# Nanobody substitutions at the surface of a bacterial nucleotidyl transferase domain

The target is a bacterial protein containing a polymerase nucleotidyl transferase domain, and the sequence used here may be only one domain of it. The site is a largely helical surface with adjoining loops, where hydrophobic side chains lie among charged ones, most of them acidic. The binder is a 122-residue nanobody.

Target sequence: MALKISLPQKSIHELCQRWQITELSAFGSVLRDDFHPNSDIDLLVTFSPTSDWGLLEHIEIQQELESILGRKVDLISKRAIERSQNWIRRQEILSTAQKIYAQQS

Starting nanobody: QVQLQESGGGLVQPGGSLRLSCAASGFTSGIYYMYWVRQAPGEGREWVSVIFWGNGTTYYADSVKGRFTIARDNVKNTLYLLMDSLKSDDTAVYYCAANTVDSRTRLVSRHWGQGTQVTVSS

Modelled complex:
Amino acid sequence: MALKISLPQKSIHELCQRWQITELSAFGSVLRDDFHPNSDIDLLVTFSPTSDWGLLEHIEIQQELESILGRKVDLISKRAIERSQNWIRRQEILSTAQKIYAQQS
Amino acid sequence: QVQLQESGGGLVQPGGSLRLSCAASGFTSGIYYMYWVRQAPGEGREWVSVIFWGNGTTYYADSVKGRFTIARDNVKNTLYLLMDSLKSDDTAVYYCAANTVDSRTRLVSRHWGQGTQVTVSS
Repeated sequence: MALKISLPQKSIHELCQRWQITELSAFGSVLRDDFHPNSDIDLLVTFSPTSDWGLLEHIEIQQELESILGRKVDLISKRAIERSQNWIRRQEILSTAQKIYAQQS
Repeated sequence: QVQLQESGGGLVQPGGSLRLSCAASGFTSGIYYMYWVRQAPGEGREWVSVIFWGNGTTYYADSVKGRFTIARDNVKNTLYLLMDSLKSDDTAVYYCAANTVDSRTRLVSRHWGQGTQVTVSS
């Protein structure tokens, strides 16, 4: 599967560094042929364990990503998906997600 | 250096009003959002209200909705909390907080004020 959009990599990289994001991945329709110009972009995020981010930070990061990407973003915690009891959705998301940013160690 | 200074607390009767202020200085990058939390003696911190600095969007905790109003003055870099219909349950130290980009580390960081006491008592 491959992204159906071109990503502004510099802007995404800088955002991830500012917010201490360790991994950002795309999943869902943006990786499939049924993606169209009005589709939302589904993103999976992991934060540094030293960050203490909650709902307010999640809202701000989603809004910044929407500004960068020019469309609605559904930002979802990877750790929340890993703990989900819906094993079908969990397996589908985690097995198909494509990394678009990873913090180098 | 980022500094946040609260003022406007005091003693007030139930049903009364107060206006809290938080003066912000030392921000070299823009502010993402500012917010109020409160802490009653022996209790954890309770989020009260937030304003997102760019678009002015506000949110309120259910416990204060309809009674409190958060506002900002972009010229003075000052955050306000207008508190009406105060109840004894509103007694707490009120803290101002801001998230911004630290110019040295280029990371988002959270900054807190010293707090201002609000006491609602007959």

All structures and binding outcomes here are computed predictions, not experimental measurements. Residues are numbered sequentially along each chain, without an antibody numbering scheme.

In the starting complex, binder Y33, Y35, W47 and V50 gather around target L56, while binder F52 rests against target I59 and E60. CDR3 reaches target R18, W19, Q20, D52, W53 and E57. Each mutant is made from and compared with the reference, the best design so far, which is initially the starting nanobody.

## Y32L

Y32L, in CDR1, is predicted to strengthen binding. The tyrosine hydrogen-bonds to target R18 and E64 and lies against W19, E60 and E64, whereas leucine keeps only the packing with W19 and E60. The hydrogen bonds therefore seem dispensable, perhaps because water serves these charged side chains just as well. The mutant becomes the reference.

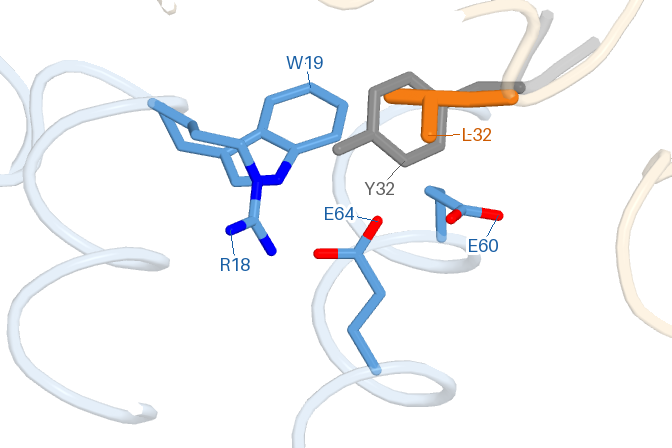
Y32L beside target R18, W19, E60 and E64, with the old side chain in gray, the new one in orange and target residues in blue. Each close-up shows one of several predicted models, with close polar atoms joined by dashes; the discussion ignores those that don't recur across predictions.

## Y33R

With Y33R, also in CDR1, the nanobody is predicted to bind far more weakly. The tyrosine covers target L56, E57 and E60 and hydrogen-bonds to E57. Arginine might seem suited to these acids, but the mutant cannot be placed reliably on the target. A long, charged side chain may fit poorly so close to L56.

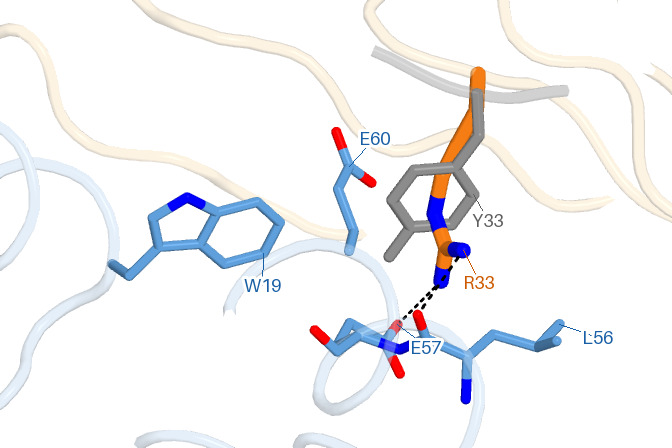
Y33R with target W19, L56, E57 and E60.

## V108I

The CDR3 substitution V108I gives a poorer predicted binder. Isoleucine preserves valine's packing against target R18, W19 and W53, but the main-chain hydrogen bond with R18 disappears, as does the bond from binder R110 to the backbone of target D52. Binder F52 gains contact with target L56 and Q63. The extra methyl group plausibly nudges CDR3 out of its hydrogen-bonding position.

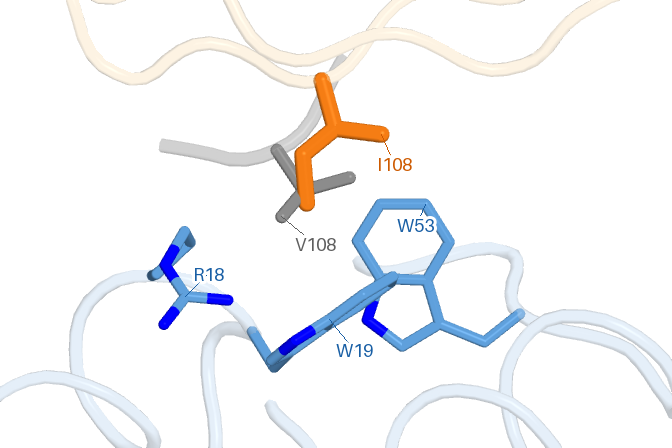
V108I beside target R18, W19 and W53.

## Y35F and V108M

Together, Y35F in CDR1 and V108M in CDR3 are predicted to weaken binding greatly. In the reference, binder Y35 touches target L56 and binder V108 sits against target R18, W19 and W53. The mutant loses a hydroxyl and trades a compact branch for a long, flexible chain. No dependable bound structure emerges, and the effects cannot be separated.

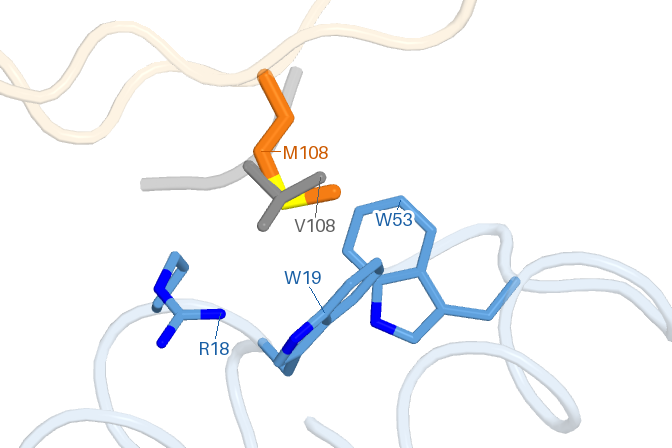
V108M with target R18, W19 and W53.

## F52V, V101H and V108I

The mutant carrying F52V in CDR2 with V101H and V108I in CDR3 underperforms severely in silico. It shrinks the side chain facing target I59 and E60, puts histidine where valine touches target R18, and repeats a substitution that is unfavorable alone. Its placement is too uncertain to read contacts from, but the drop exceeds that of V108I, suggesting a further cost from at least one of the other changes.

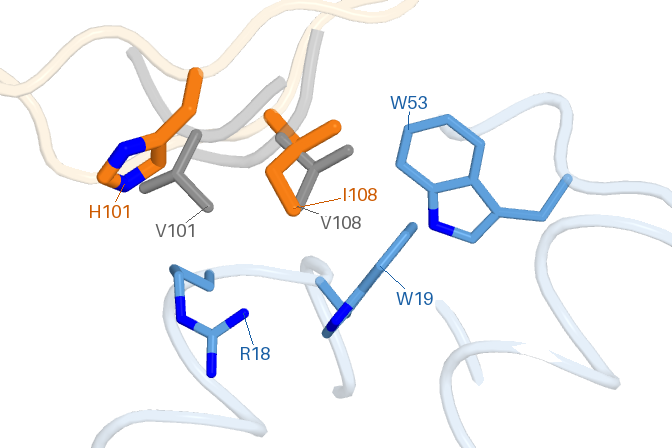
V108I and V101H near target R18, W19 and W53.

## V50F

V50F, in CDR2, is predicted to bind much worse. The valine meets target L56 alongside binder Y35 and framework residue W47. The mutant yields no trustworthy arrangement with the target, and a reasonable inference is that a phenyl ring overfills the space L56 needs.

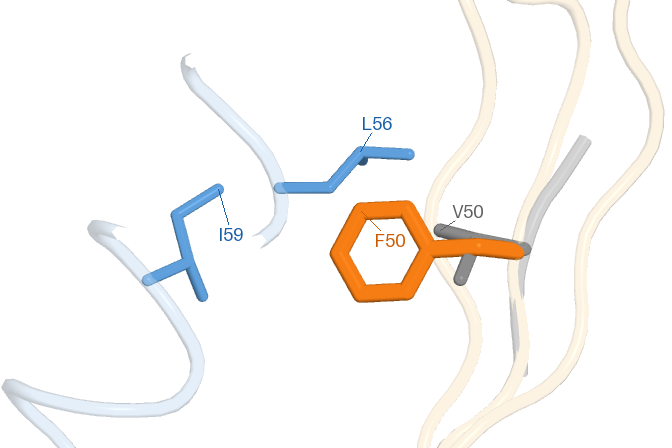
V50F next to target L56 and I59.

## N55T, V101Y and V108S

Combining N55T in CDR2 with V101Y and V108S in CDR3 produces a much poorer predicted binder. Where asparagine only grazes target Q63, threonine contacts Q63 and hydrogen-bonds to E60. Binder Y101 maintains contact with target R18.

Binder S108, however, exchanges valine's packing and backbone bond for a hydrogen bond to target Q20. Binder N99 and R110 also lose their hydrogen bonds to target E57 and D52, respectively. A loosened CDR3 probably outweighs the new CDR2 contacts, although no substitution is isolated.

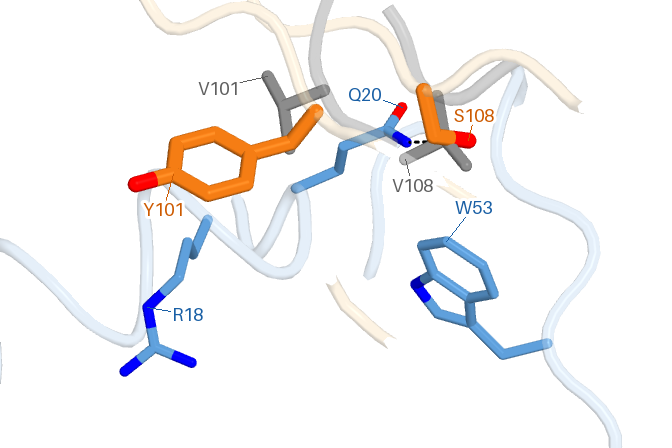
V108S and V101Y with target R18, Q20 and W53, the old binder superimposed on the new pose.

## Y33S and W53F

Y33S in CDR1, paired with W53F in CDR2, is predicted to bind more tightly. Serine gives up the tyrosine's packing and its bond to target E57, and hydrogen-bonds to target E60 instead. Binder F52 gains contact with target Q63, and binder N99 settles against target E57.

Binder position 53 has no persistent contact with either side chain. A small hydroxyl donor may suit the acidic helix, though an indirect contribution from W53F remains possible. Both substitutions join Y32L in the reference.

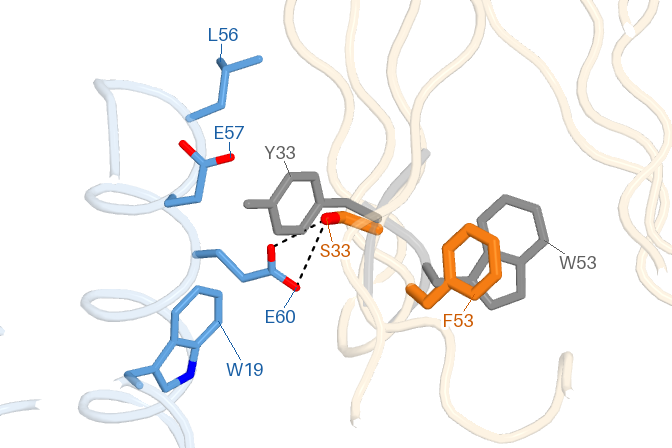
Binder substitutions Y33S and W53F with target W19, L56, E57 and E60.

## N99I and V108I

The CDR3 pair N99I and V108I is predicted to weaken binding sharply. N99I removes the amide that hydrogen-bonds to target E57, while V108I enlarges the residue lying against target R18, W19 and W53. The complex is too uncertain to show what replaces these contacts. Since V108I is already unfavorable in an earlier background, the loss cannot be assigned to position 99 alone.

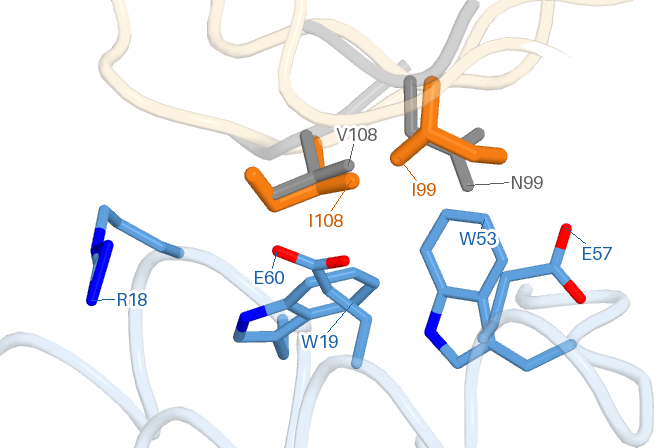
V108I and N99I among target R18, W19, W53, E57 and E60.

## T57A, N99L and T100V

With T57A in CDR2 and N99L and T100V in CDR3, the mutant underperforms in silico. Leucine still touches target E57 but cannot hydrogen-bond through its side chain, and binder S33 loses its bond to target E60. Binder T57 only brushes target Q63, and position 100 makes no lasting contact. Leaving the glutamates without these polar partners is a possible cause.

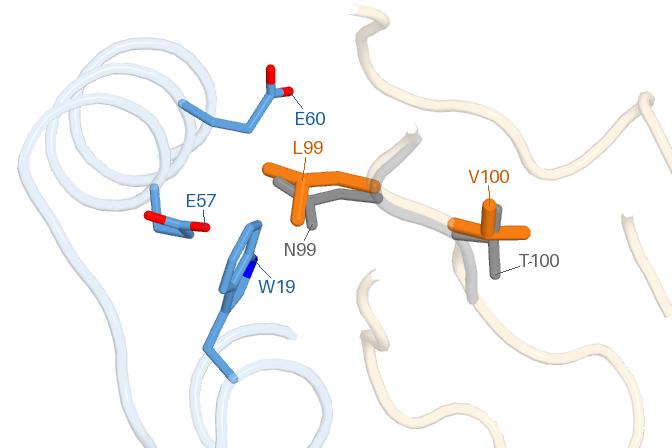
N99L and T100V with target W19, E57 and E60.

## N55T, T100A and S109R

N55T in CDR2, with T100A and S109R in CDR3, gives a better predicted binder. Threonine turns a marginal approach to target Q63 into packing and a hydrogen bond. Binder positions 100 and 109 have no stable target contact before or after, yet their neighbors adjust: R110 gains a salt bridge with target D52, and L107 replaces V101 against target R18.

The gain could arise from the Q63 contact, from a change in loop shape or from added positive charge near an acidic surface. All three substitutions pass into the reference.

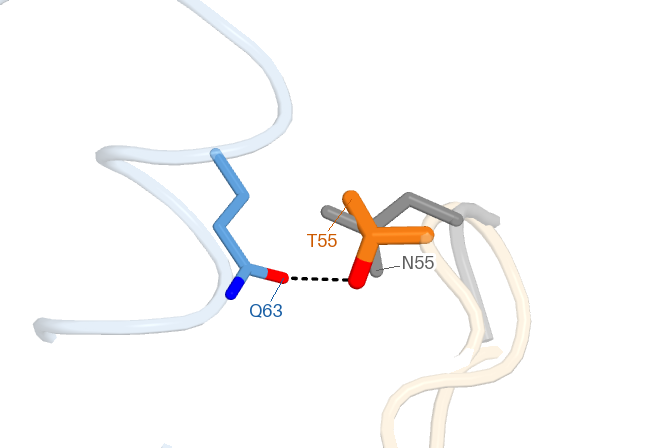
N55T beside target Q63.

## F52L

F52L, in CDR2, is predicted to bind worse. Phenylalanine spans target L56, I59, E60 and Q63, while leucine reaches only E60 and Q63. Binder Y59 picks up contacts with target I59 and Q63, but binder T55 and L107 lose packing against target Q63 and R18, respectively. The broad ring appears to cover the hydrophobic part of this helix in a way leucine cannot.

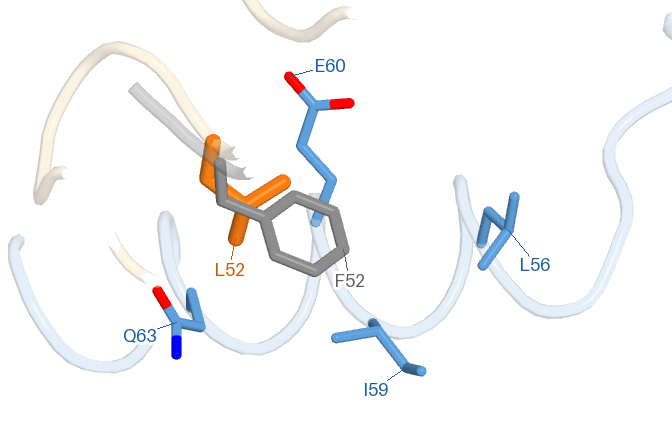
F52L against target L56, I59, E60 and Q63.

## N99I and R106K

A nanobody with N99I and R106K, both in CDR3, is predicted to bind more weakly. Isoleucine replaces the hydrogen bond to target E57 with packing against W19 and E57, and binder V101 regains target R18. Position 106 merely skims that arginine with either side chain. A bulky nonpolar group beside a carboxylate seems the likelier cost, though R106K is not tested separately.

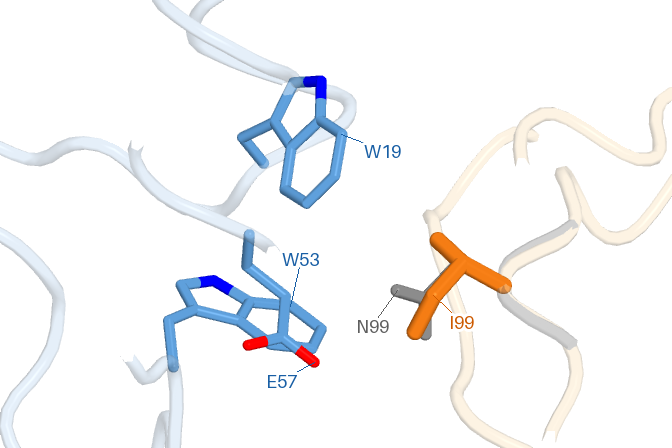
N99I near target W19, W53 and E57.

## N99P and R110K

N99P and R110K in CDR3 leave predicted binding about unchanged, so the reference stands. Proline lacks the hydrogen bond to target E57 and makes only glancing contact. Lysine keeps the salt bridge to target E57 and the bond to the D52 backbone, but not the D52 salt bridge or the W53 packing.

Binder K110 and Y35 now lie against target E57, which may compensate, and binder V101 replaces L107 at target R18. The hydrogen bond from position 99 is evidently not essential in this combination.

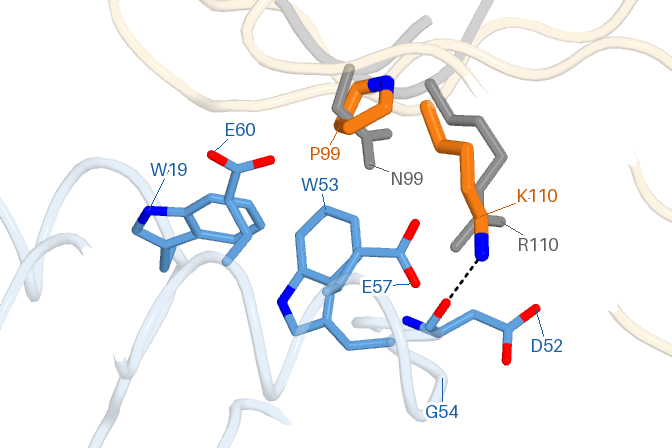
R110K and N99P with target W19, D52, W53, G54, E57 and E60.

## T55N and R109K

The mutant with T55N in CDR2 and R109K in CDR3 is predicted to bind about as well as the reference, which is retained. Restoring asparagine gives up the hydrogen bond and close packing with target Q63, while position 109 still has no regular partner on the target. This suggests that the earlier gain depends less on T55 than its contacts imply, and perhaps more on A100 or a positive charge at 109.

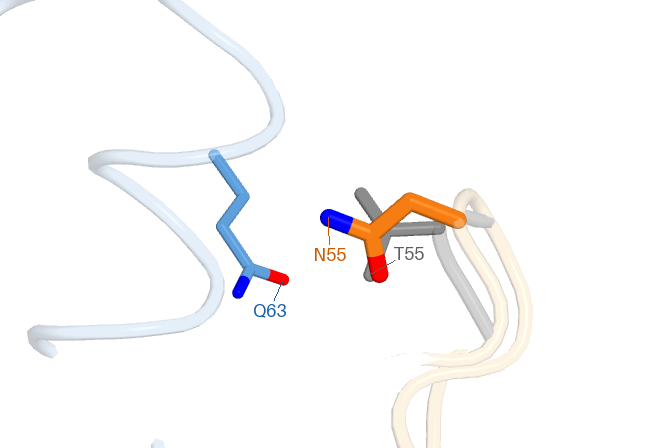
T55N next to target Q63.

## S33A, V108K and R110G

S33A in CDR1, with V108K and R110G in CDR3, makes a far poorer predicted binder. Alanine removes the hydroxyl that bonds to target E60, lysine brings a charge to the patch formed by target W19 and W53, and glycine deletes the side chain that pairs with target D52 and E57. Any of these could be costly, and without a credible bound structure they cannot be ranked.

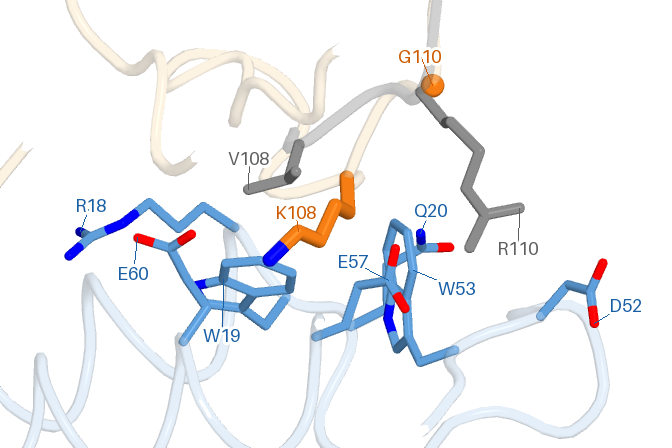
V108K and R110G, overlaid on the earlier design's pose, with target R18, W19, Q20, D52, W53, E57 and E60.

## V50T, F52S and V108S

V50T and F52S in CDR2, together with V108S in CDR3, are predicted to weaken binding substantially. The nanobody shifts on the target. Binder T50 meets target E60 instead of L56, binder S52 scarcely reaches E60, and binder S108 retains only target W53. Binder T55 also leaves target Q63, and R110 loses its salt bridge to target D52. Small polar side chains probably leave too little hydrophobic surface to hold the original orientation.

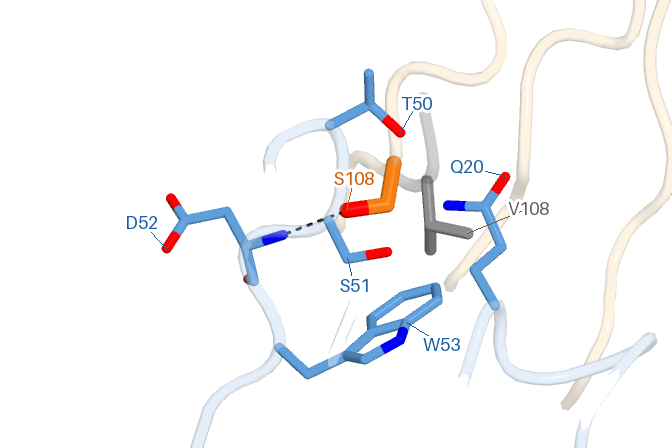
V108S with target Q20, T50, S51, D52 and W53, the old binder superimposed on the new pose.

## F52L, T55V and N99D

The combination of F52L and T55V in CDR2 with N99D in CDR3 underperforms by a wide margin in silico. Leucine again misses target L56 and I59, valine cannot reproduce the hydrogen bond to target Q63, and aspartate places a negative charge near target E60. Binder V108 loses target W53, and R110 loses its bonds to target D52. Charge repulsion that unsettles CDR3 could explain why the penalty exceeds that of F52L alone.

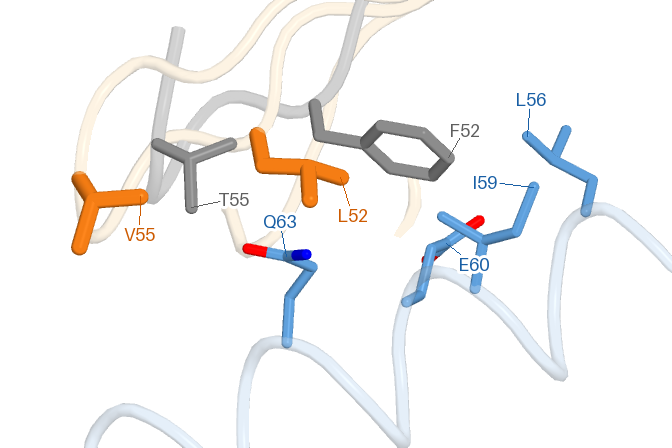
F52L and T55V beside target L56, I59, E60 and Q63.

## Y32L, Y33S, W53F, N55T, T100A and S109R together

The best design of the series carries these six substitutions. It is predicted to bind far more tightly than the starting nanobody, and its interface is modelled with confidence.

Final nanobody: QVQLQESGGGLVQPGGSLRLSCAASGFTSGILSMYWVRQAPGEGREWVSVIFFGTGTTYYADSVKGRFTIARDNVKNTLYLLMDSLKSDDTAVYYCAANAVDSRTRLVRRHWGQGTQVTVSS

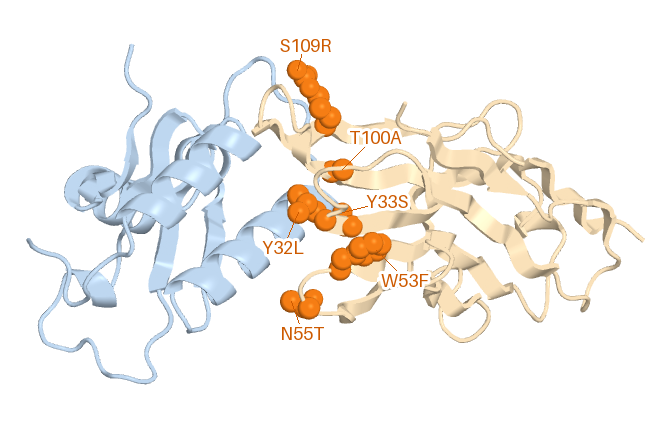
The whole final complex, with the target in pale blue, the binder in pale orange and side chains that differ from the start as orange spheres.

## What the predictions favor against this target

The predictions favor closely fitted hydrophobic contacts in two regions. Binder Y35, W47 and a compact V50 surround target L56, with aromatic F52 extending across I59, E60 and Q63. In CDR3, V108 fits against target R18, W19 and W53 while bonding to the R18 backbone, and L107 lies alongside. Every mutant that replaces V108 is a poorer predicted binder, even with isoleucine as the only change.

Around these regions, the favored design has leucine at 32 against target W19, a small hydrogen-bond donor at 33 for target E60, and a positive side chain at 110 for target E57 and the D52 backbone. Asparagine suits position 99, although proline is tolerated alongside K110. Threonine at 55 engages target Q63 but appears optional. F53, A100 and R109 accompany predicted gains without lasting target contacts, so their individual roles are unresolved.

The predictions argue against extra bulk at 50 or 108, smaller side chains at 52, and arginine at 33. On the evidence of combined substitutions, they also disfavor polar or charged residues at 108, removal of the charge at 110, and leucine, isoleucine or aspartate at 99, beside the target's glutamates.